The starting design was a 66-residue minibinder that laid two helices and a short N-terminal loop against its target, an HTH hxlR-type domain-containing protein. All structures and binding effects here were computed rather than measured, and could be wrong.

Target sequence: MVTTLPGTPAAAVPVDSLCPATRAVFEHVTSKWGVLVLVTLAGGTLRWSALKRRIDGVSEKMLIQTLQTLEADGLVLREALPVVPPHVEYSLTPAGQQAVALMTPLLGWIRDHVAPLAP

Starting binder: SPLIYSKKVIMAFYYHMLNLIEEEAQEYNKKNGKPLTKEQLKQFRKDREEFLAKQEKKVDEEEAAQ

The binder's opening loop lay along target Ala95 and Gln98. Its first helix set Phe13, Met17 and Ile21 against a largely hydrophobic surface running from target Phe26 past Leu106 to Val114, while binder Tyr14 hydrogen-bonded to the backbone of target Leu102. From the second helix, Phe44, Arg48 and Phe51 gathered around target Trp109.

The first candidate was Y5F/K8E/Q55M, in summary a predicted neutral change. Without its hydroxyl, binder residue 5 lost a hydrogen bond to the target's Ala95 backbone, but the ring stayed against Gln98 and Leu102. Binder Glu8 made no lasting contact, and Met55 leaned on target Pro105 as glutamine had. The starting design remained the running best.

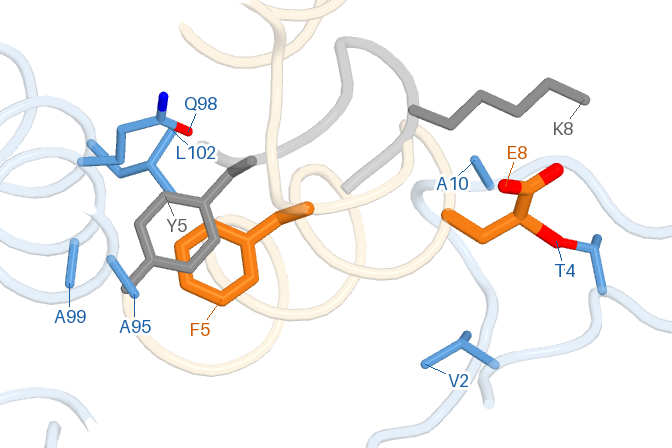
Y5F/K8E with target Ala95, Gln98 and Leu102, with old side chains gray, new ones orange and target residues blue. Only one of the repeated predictions is pictured each time, with dashes for its possible hydrogen bonds; the text goes by what most predictions agree on, which may be fewer bonds.

With Y28H/N29S/D47P/F51W, the complex was predicted to form less readily. Binder His28, Pro47 and Trp51 kept their predecessors' partners, but elsewhere Ile21, Leu36 and Gln55 let go of target Leu106, Leu117 and Pro105, respectively. A proline within a helix, or the bulkier tryptophan, may have disturbed the fit.

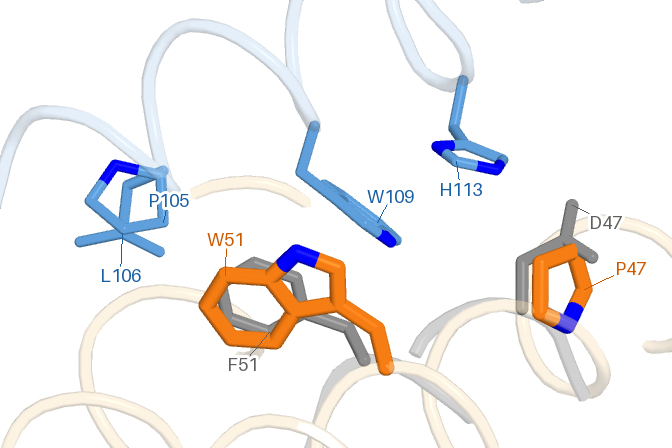
F51W/D47P with target Pro105, Trp109 and His113, the old binder laid onto the new pose.

I4F/Y14I looked likely to make the binder far less potent at binding than the running best. Binder Ile4 had nestled against target Pro94, Ala95 and Gln98, and Tyr14 had supplied a hydrogen bond that an isoleucine side chain cannot. The variant could not be placed reliably, so neither swap could be singled out.

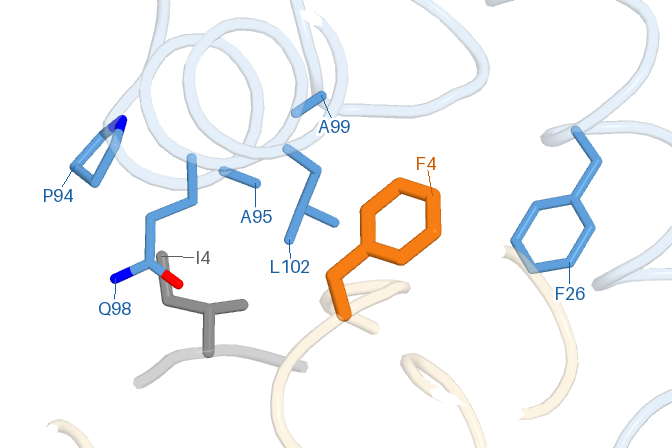
I4F with target Pro94, Ala95 and Gln98, the variant laid onto the earlier pose.

For K8E/Y28E/N29Q/E49A, modelled binding was about as strong as the running best's. Binder Glu28 gave up the tyrosine's contact with target Ala118, while Gln29 gained a hydrogen bond to the backbone of target Leu117, perhaps an even trade. Binder Glu8 only grazed the target, and residue 49 stayed out of contact.

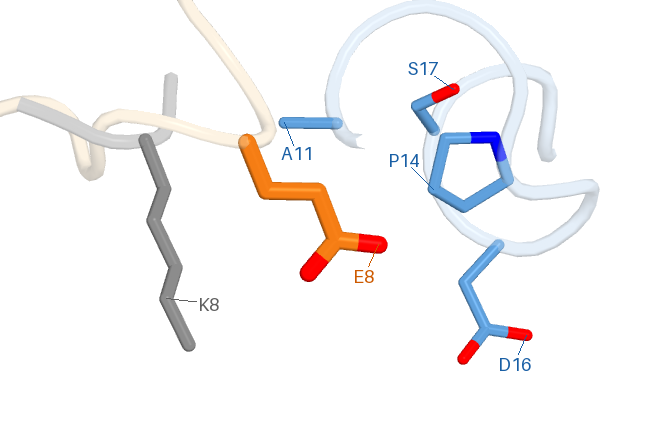
K8E with target Pro14, Asp16 and Ser17.

If I had to sum up the prediction for E23L/D47V in a word, it'd be worse. Binder residue 23 had no stable partner either way. Val47 still met target His113 and added Trp109, while far away binder Val9 lost target Phe26. These contacts did not clearly explain the decline.

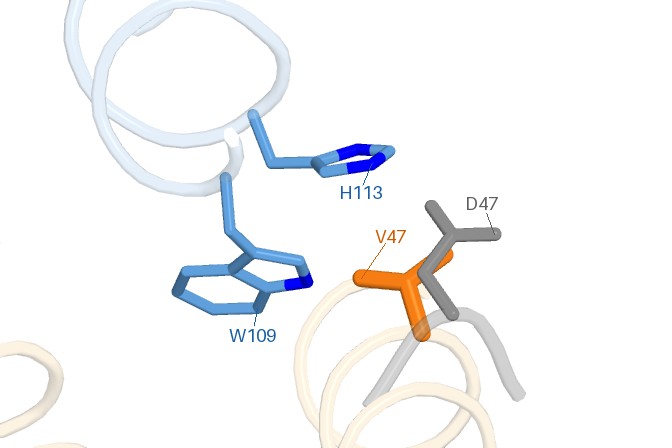
D47V with target Trp109 and His113.

V9E/F44L/E49A was expected to raise affinity, and became the running best. Binder residue 9 moved from target Phe26 to Leu18 and Thr22, plausibly through glutamate's longer reach. The smaller binder Leu44 kept target Trp109 and Leu117 but lost Val114, and Ala49 stayed off the interface. Elsewhere, binder Asn32 and Lys34 picked up target Pro119, and Tyr5 left target Ala95. No swap was isolated as the cause.

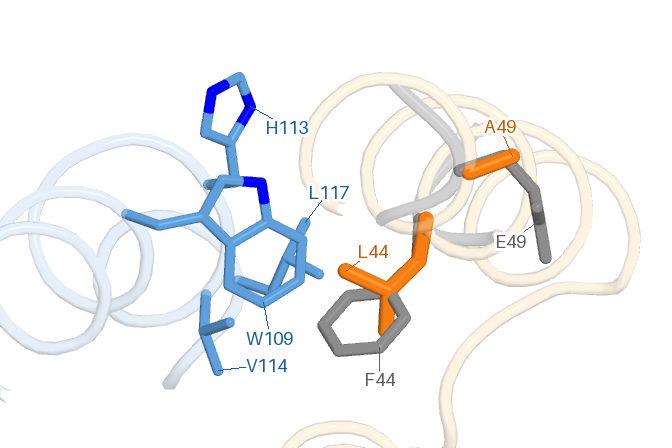
F44L/E49A with target Trp109, Val114 and Leu117, the old binder laid onto the new pose.

The computed verdict on F13R/E27Y was a large setback. Binder Arg13 still touched target Phe26, but the binder shifted and its Tyr28 lost target Ala118. Since binder residue 27 had no lasting contact before or after, the likelier culprit was a charge pushed into a hydrophobic patch.

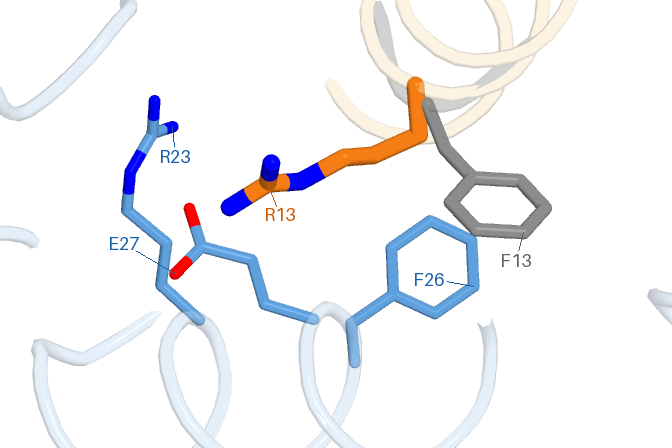
F13R with target Arg23, Phe26 and Glu27, the old binder laid onto the new pose.

After Y5N/M17T/N19W/F51V, the complex was predicted to form far less readily, and no trustworthy pose emerged. Binder Tyr5 had rested on target Thr22 and Leu102, Met17 on Thr30 and Leu106, and Phe51 on Pro105, Leu106 and Trp109. Shrinking all three probably removed too much hydrophobic surface, though the tryptophan at previously noncontacting binder position 19 could also have mattered.

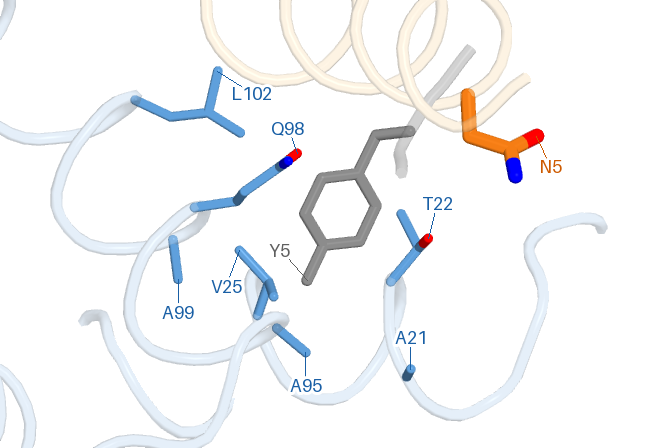
Y5N with target Thr22, Gln98 and Leu102, the variant laid onto the earlier pose.

F13Y/E23D seemed, by prediction, to leave the binder about equally potent. Binder Tyr13 kept target Phe26 and reached Leu106, suggesting that the site tolerated a hydroxyl as long as the ring remained. Binder Asp23 lost only a faint brush with target Val2. Neither swap was kept.

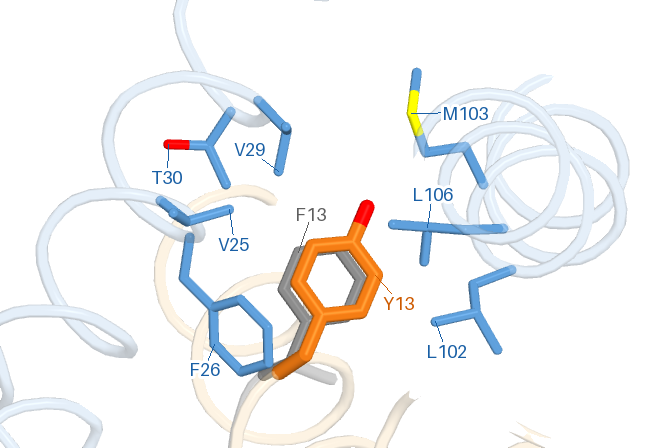
F13Y with target Phe26, Leu102 and Leu106.

When Y28A/D47S/Q55M/K58R was assessed, its modelled binding was stronger than the running best's, and all four swaps were carried forward. Binder Asp47 had hydrogen-bonded to target His113 and, through its backbone, to Trp109. Ser47 instead bonded to Trp109 with its side chain while staying against His113, so a small polar group may have suited that spot. Binder Ala28 retained target Pro119, Met55 retained Pro105, and Arg58 only skimmed Pro105. Binder Ile21 and Leu44 also gained target Trp109 and His113, respectively, so the credit belonged to the set.

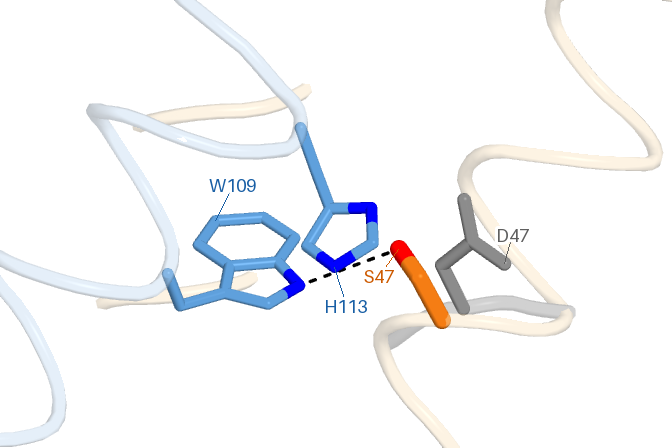
D47S with target Trp109 and His113.

In a couple of words, the prediction for Y5N/E9H/N29D/N32F was much worse. Binder Asn5 and His9 abandoned the target patch around Leu18, Thr22 and Phe26, the pose shifted, and the opening loop lost contacts with target Ala95 and Gln98. Binder Asp29 lost the hydrogen bond that Asn29 by then made to target Leu117, and Phe32 hardly reached target Pro119. Both ends of the first helix seemed to have loosened.

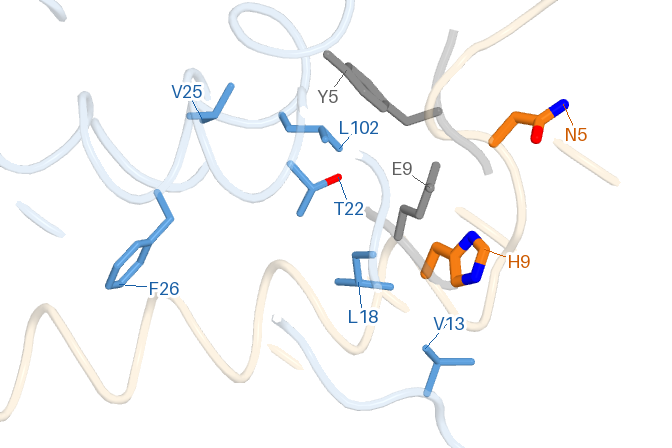
E9H/Y5N with target Leu18, Thr22 and Phe26.

N29M/R48W was expected to lower affinity. Binder Met29 lay against target Leu117 and Ala118 but lacked the amide that had bonded to the backbone there, and binder Ala28 and Asn32 slipped off target Pro119. Meanwhile, binder residue 48 left target Trp109 for Pro9. Either change could have been costly.

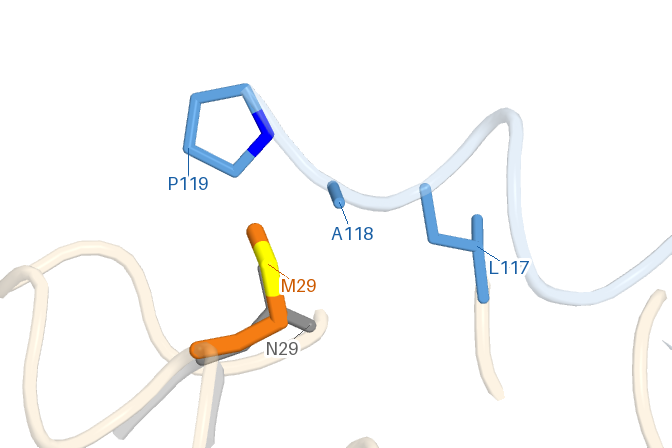
N29M with target Leu117, Ala118 and Pro119.

The summary for E9Q/N29I/R58I was a predicted setback. Binder Gln9 only brushed target Leu18 and Thr22, where glutamate had sat firmly, and Ile58 had no stable partner. Binder Ile29 touched target Leu117 without a hydrogen bond, and its neighbours again lost target Pro119. That repetition suggested Asn29 helped hold the target's tail in place.

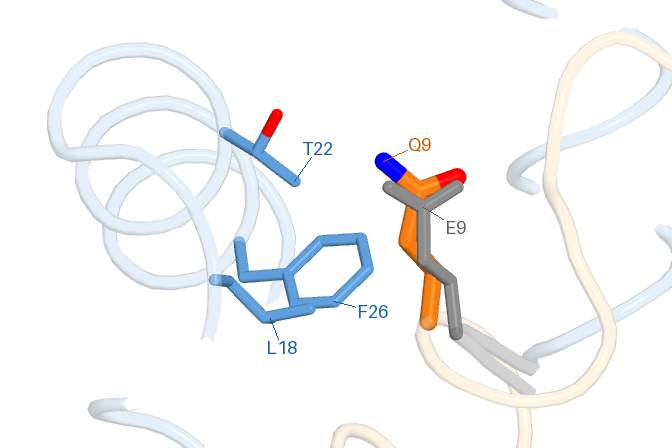
E9Q with target Leu18, Thr22 and Phe26.

Once the binder carried I4N/M17H/F51E, its complex was expected to form far less readily. There was no dependable pose to inspect. Binder Met17 and Phe51 had both covered target Leu106, and Ile4 had lain on target Ala95 and Gln98. Polar or charged replacements are costly to strip of water, which probably made them poor partners for those surfaces.

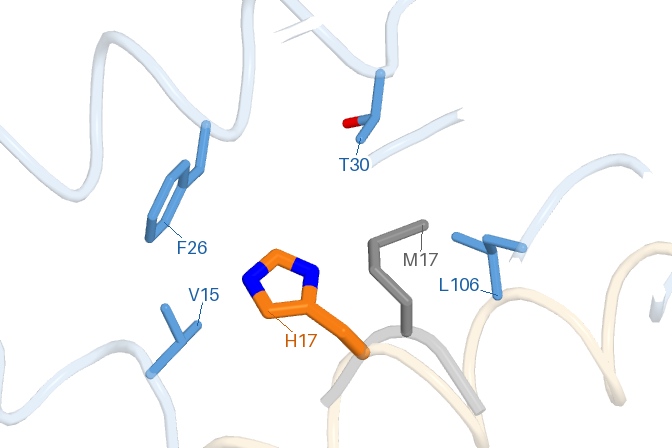
M17H with target Thr30 and Leu106, the variant laid onto the earlier pose.

Y5F/K8I was predicted to render the binder more potent, and this candidate became the running best. Binder Tyr5 had touched target Thr22 and Phe26, whereas Phe5 settled among the hydrophobic Val25, Phe26 and Leu102. Binder Ile8 engaged target Val13, where lysine had only grazed Ala11, and Glu9 gained target Phe26. Y5F had earlier been part of a neutral candidate, so the gain may have come from Ile8, the ring's changed surroundings, or both.

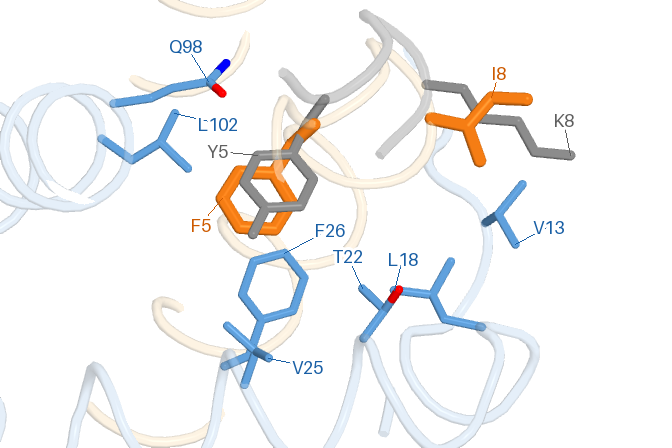
Y5F/K8I with target Val13, Val25, Phe26 and Leu102.

For Y14K/R58F, computed binding was far weaker than the running best's, with no reliable placement. Binder Tyr14 and Arg58 had been hydrogen-bonding to the target backbone at Leu102 and Ala101, respectively. Phenylalanine could not replace arginine as a donor, and lysine presumably stood in poorly for a ring lying against leucine.

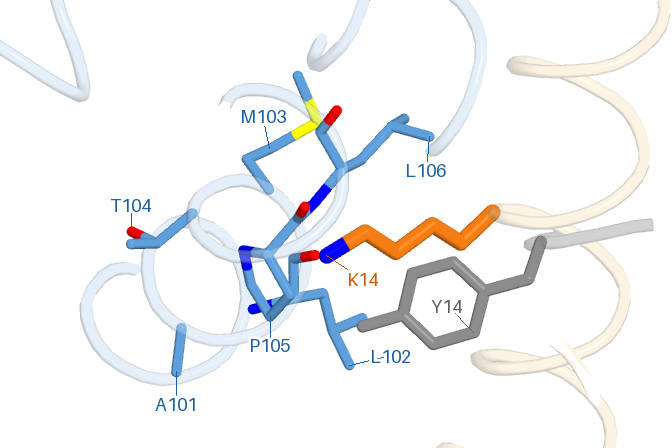
Y14K with target Ala101, Leu102 and Pro105, the variant laid onto the earlier pose.

My one word for the Y14F/K42E prediction would be worse. Binder Phe14 kept its ring against target Leu102 but lost the hydrogen bond to that residue's backbone. Binder residue 42 was out of contact in both versions, so the missing hydroxyl was the likelier cause, although the charge reversal was not tested separately.

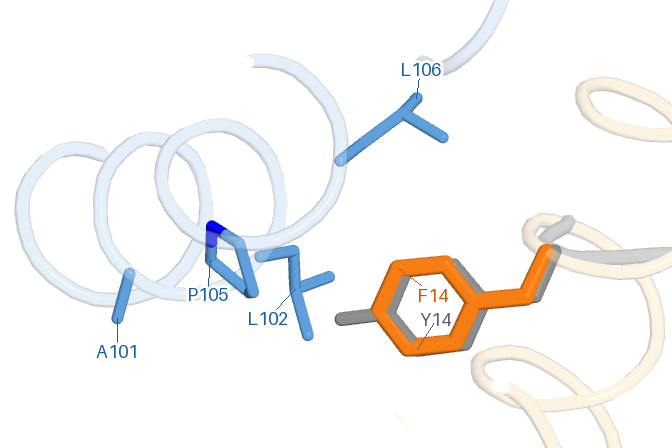
Y14F with target Ala101, Leu102 and Leu106.

I21V/E56I was expected to reduce affinity. One carbon smaller, binder Val21 still met target Trp109, Ile110 and Val114 but no longer reached Leu106, and binder Glu9 lost target Phe26. With binder residue 56 away from the interface, an underfilled hydrophobic pocket seemed the simplest explanation.

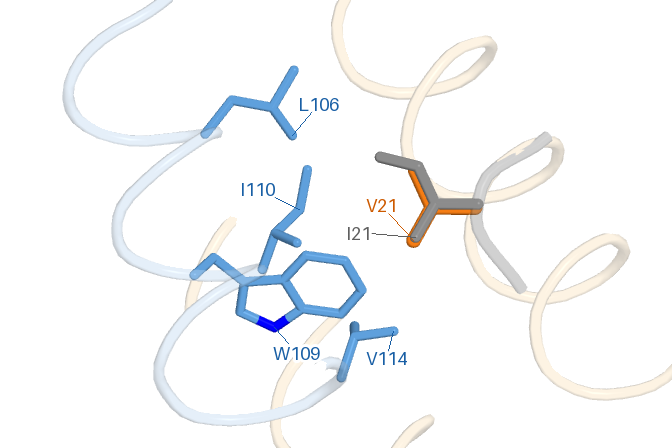
I21V with target Leu106, Trp109, Ile110 and Val114.

F13M/L18G amounted to a predicted setback. Binder Phe13 had by now spanned target Phe26, Thr30, Leu102, Met103 and Leu106, of which methionine kept only Phe26. Binder Gly18 all but lost target Trp109, and glycine also tends to destabilize helices. Both swaps plausibly contributed.

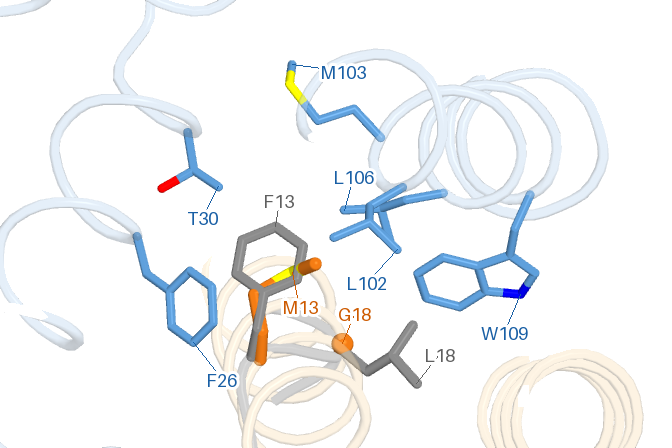
F13M/L18G with target Phe26, Leu102, Leu106 and Trp109.

The overall best therefore carried Y5F/K8I/V9E/Y28A/F44L/D47S/E49A/Q55M/K58R. It was predicted to bind far better than the start, with a confidently modelled interface.

Final binder: SPLIFSKIEIMAFYYHMLNLIEEEAQEANKKNGKPLTKEQLKQLRKSRAEFLAKMEKRVDEEEAAQ

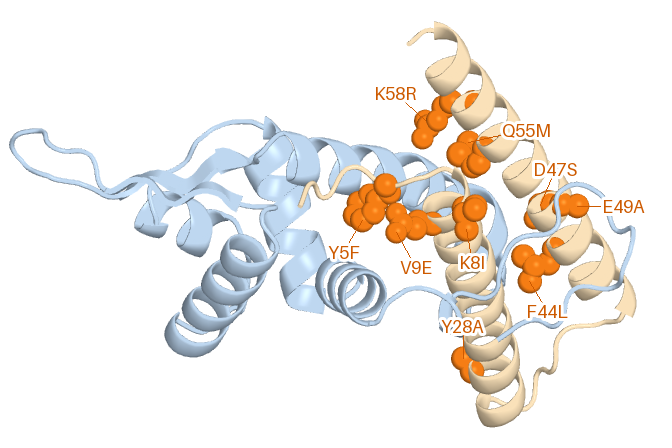
The whole final complex, with the target pale blue, the binder pale orange and side chains that differ from the start as orange spheres.

Taken together, the predictions favored a well-filled hydrophobic centre over target Phe26, Leu102, Leu106 and Trp109. On the binder, that meant aromatic rings at 5 and 13, isoleucine rather than valine at 21, and nonpolar bulk from Met17, Leu18 and Phe51. Binder Ile8 and Leu44 extended that surface toward target Val13 and Leu117.

Around the centre, they favored well-placed polar groups: binder Tyr14 and Asn29 bonding to the target backbone at Leu102 and Leu117, Glu9 to target Thr22, Ser47 to target Trp109, and Arg58 to the backbone of target Ala101. Because the swaps came in groups, these individual preferences remained inferences. The changes to avoid, by the same predictions, were charges at binder positions 13, 14 or 51, smaller side chains in the centre, proline or glycine within the contacting helices, and nonpolar replacements that erased the hydrogen bonds at 14 and 29.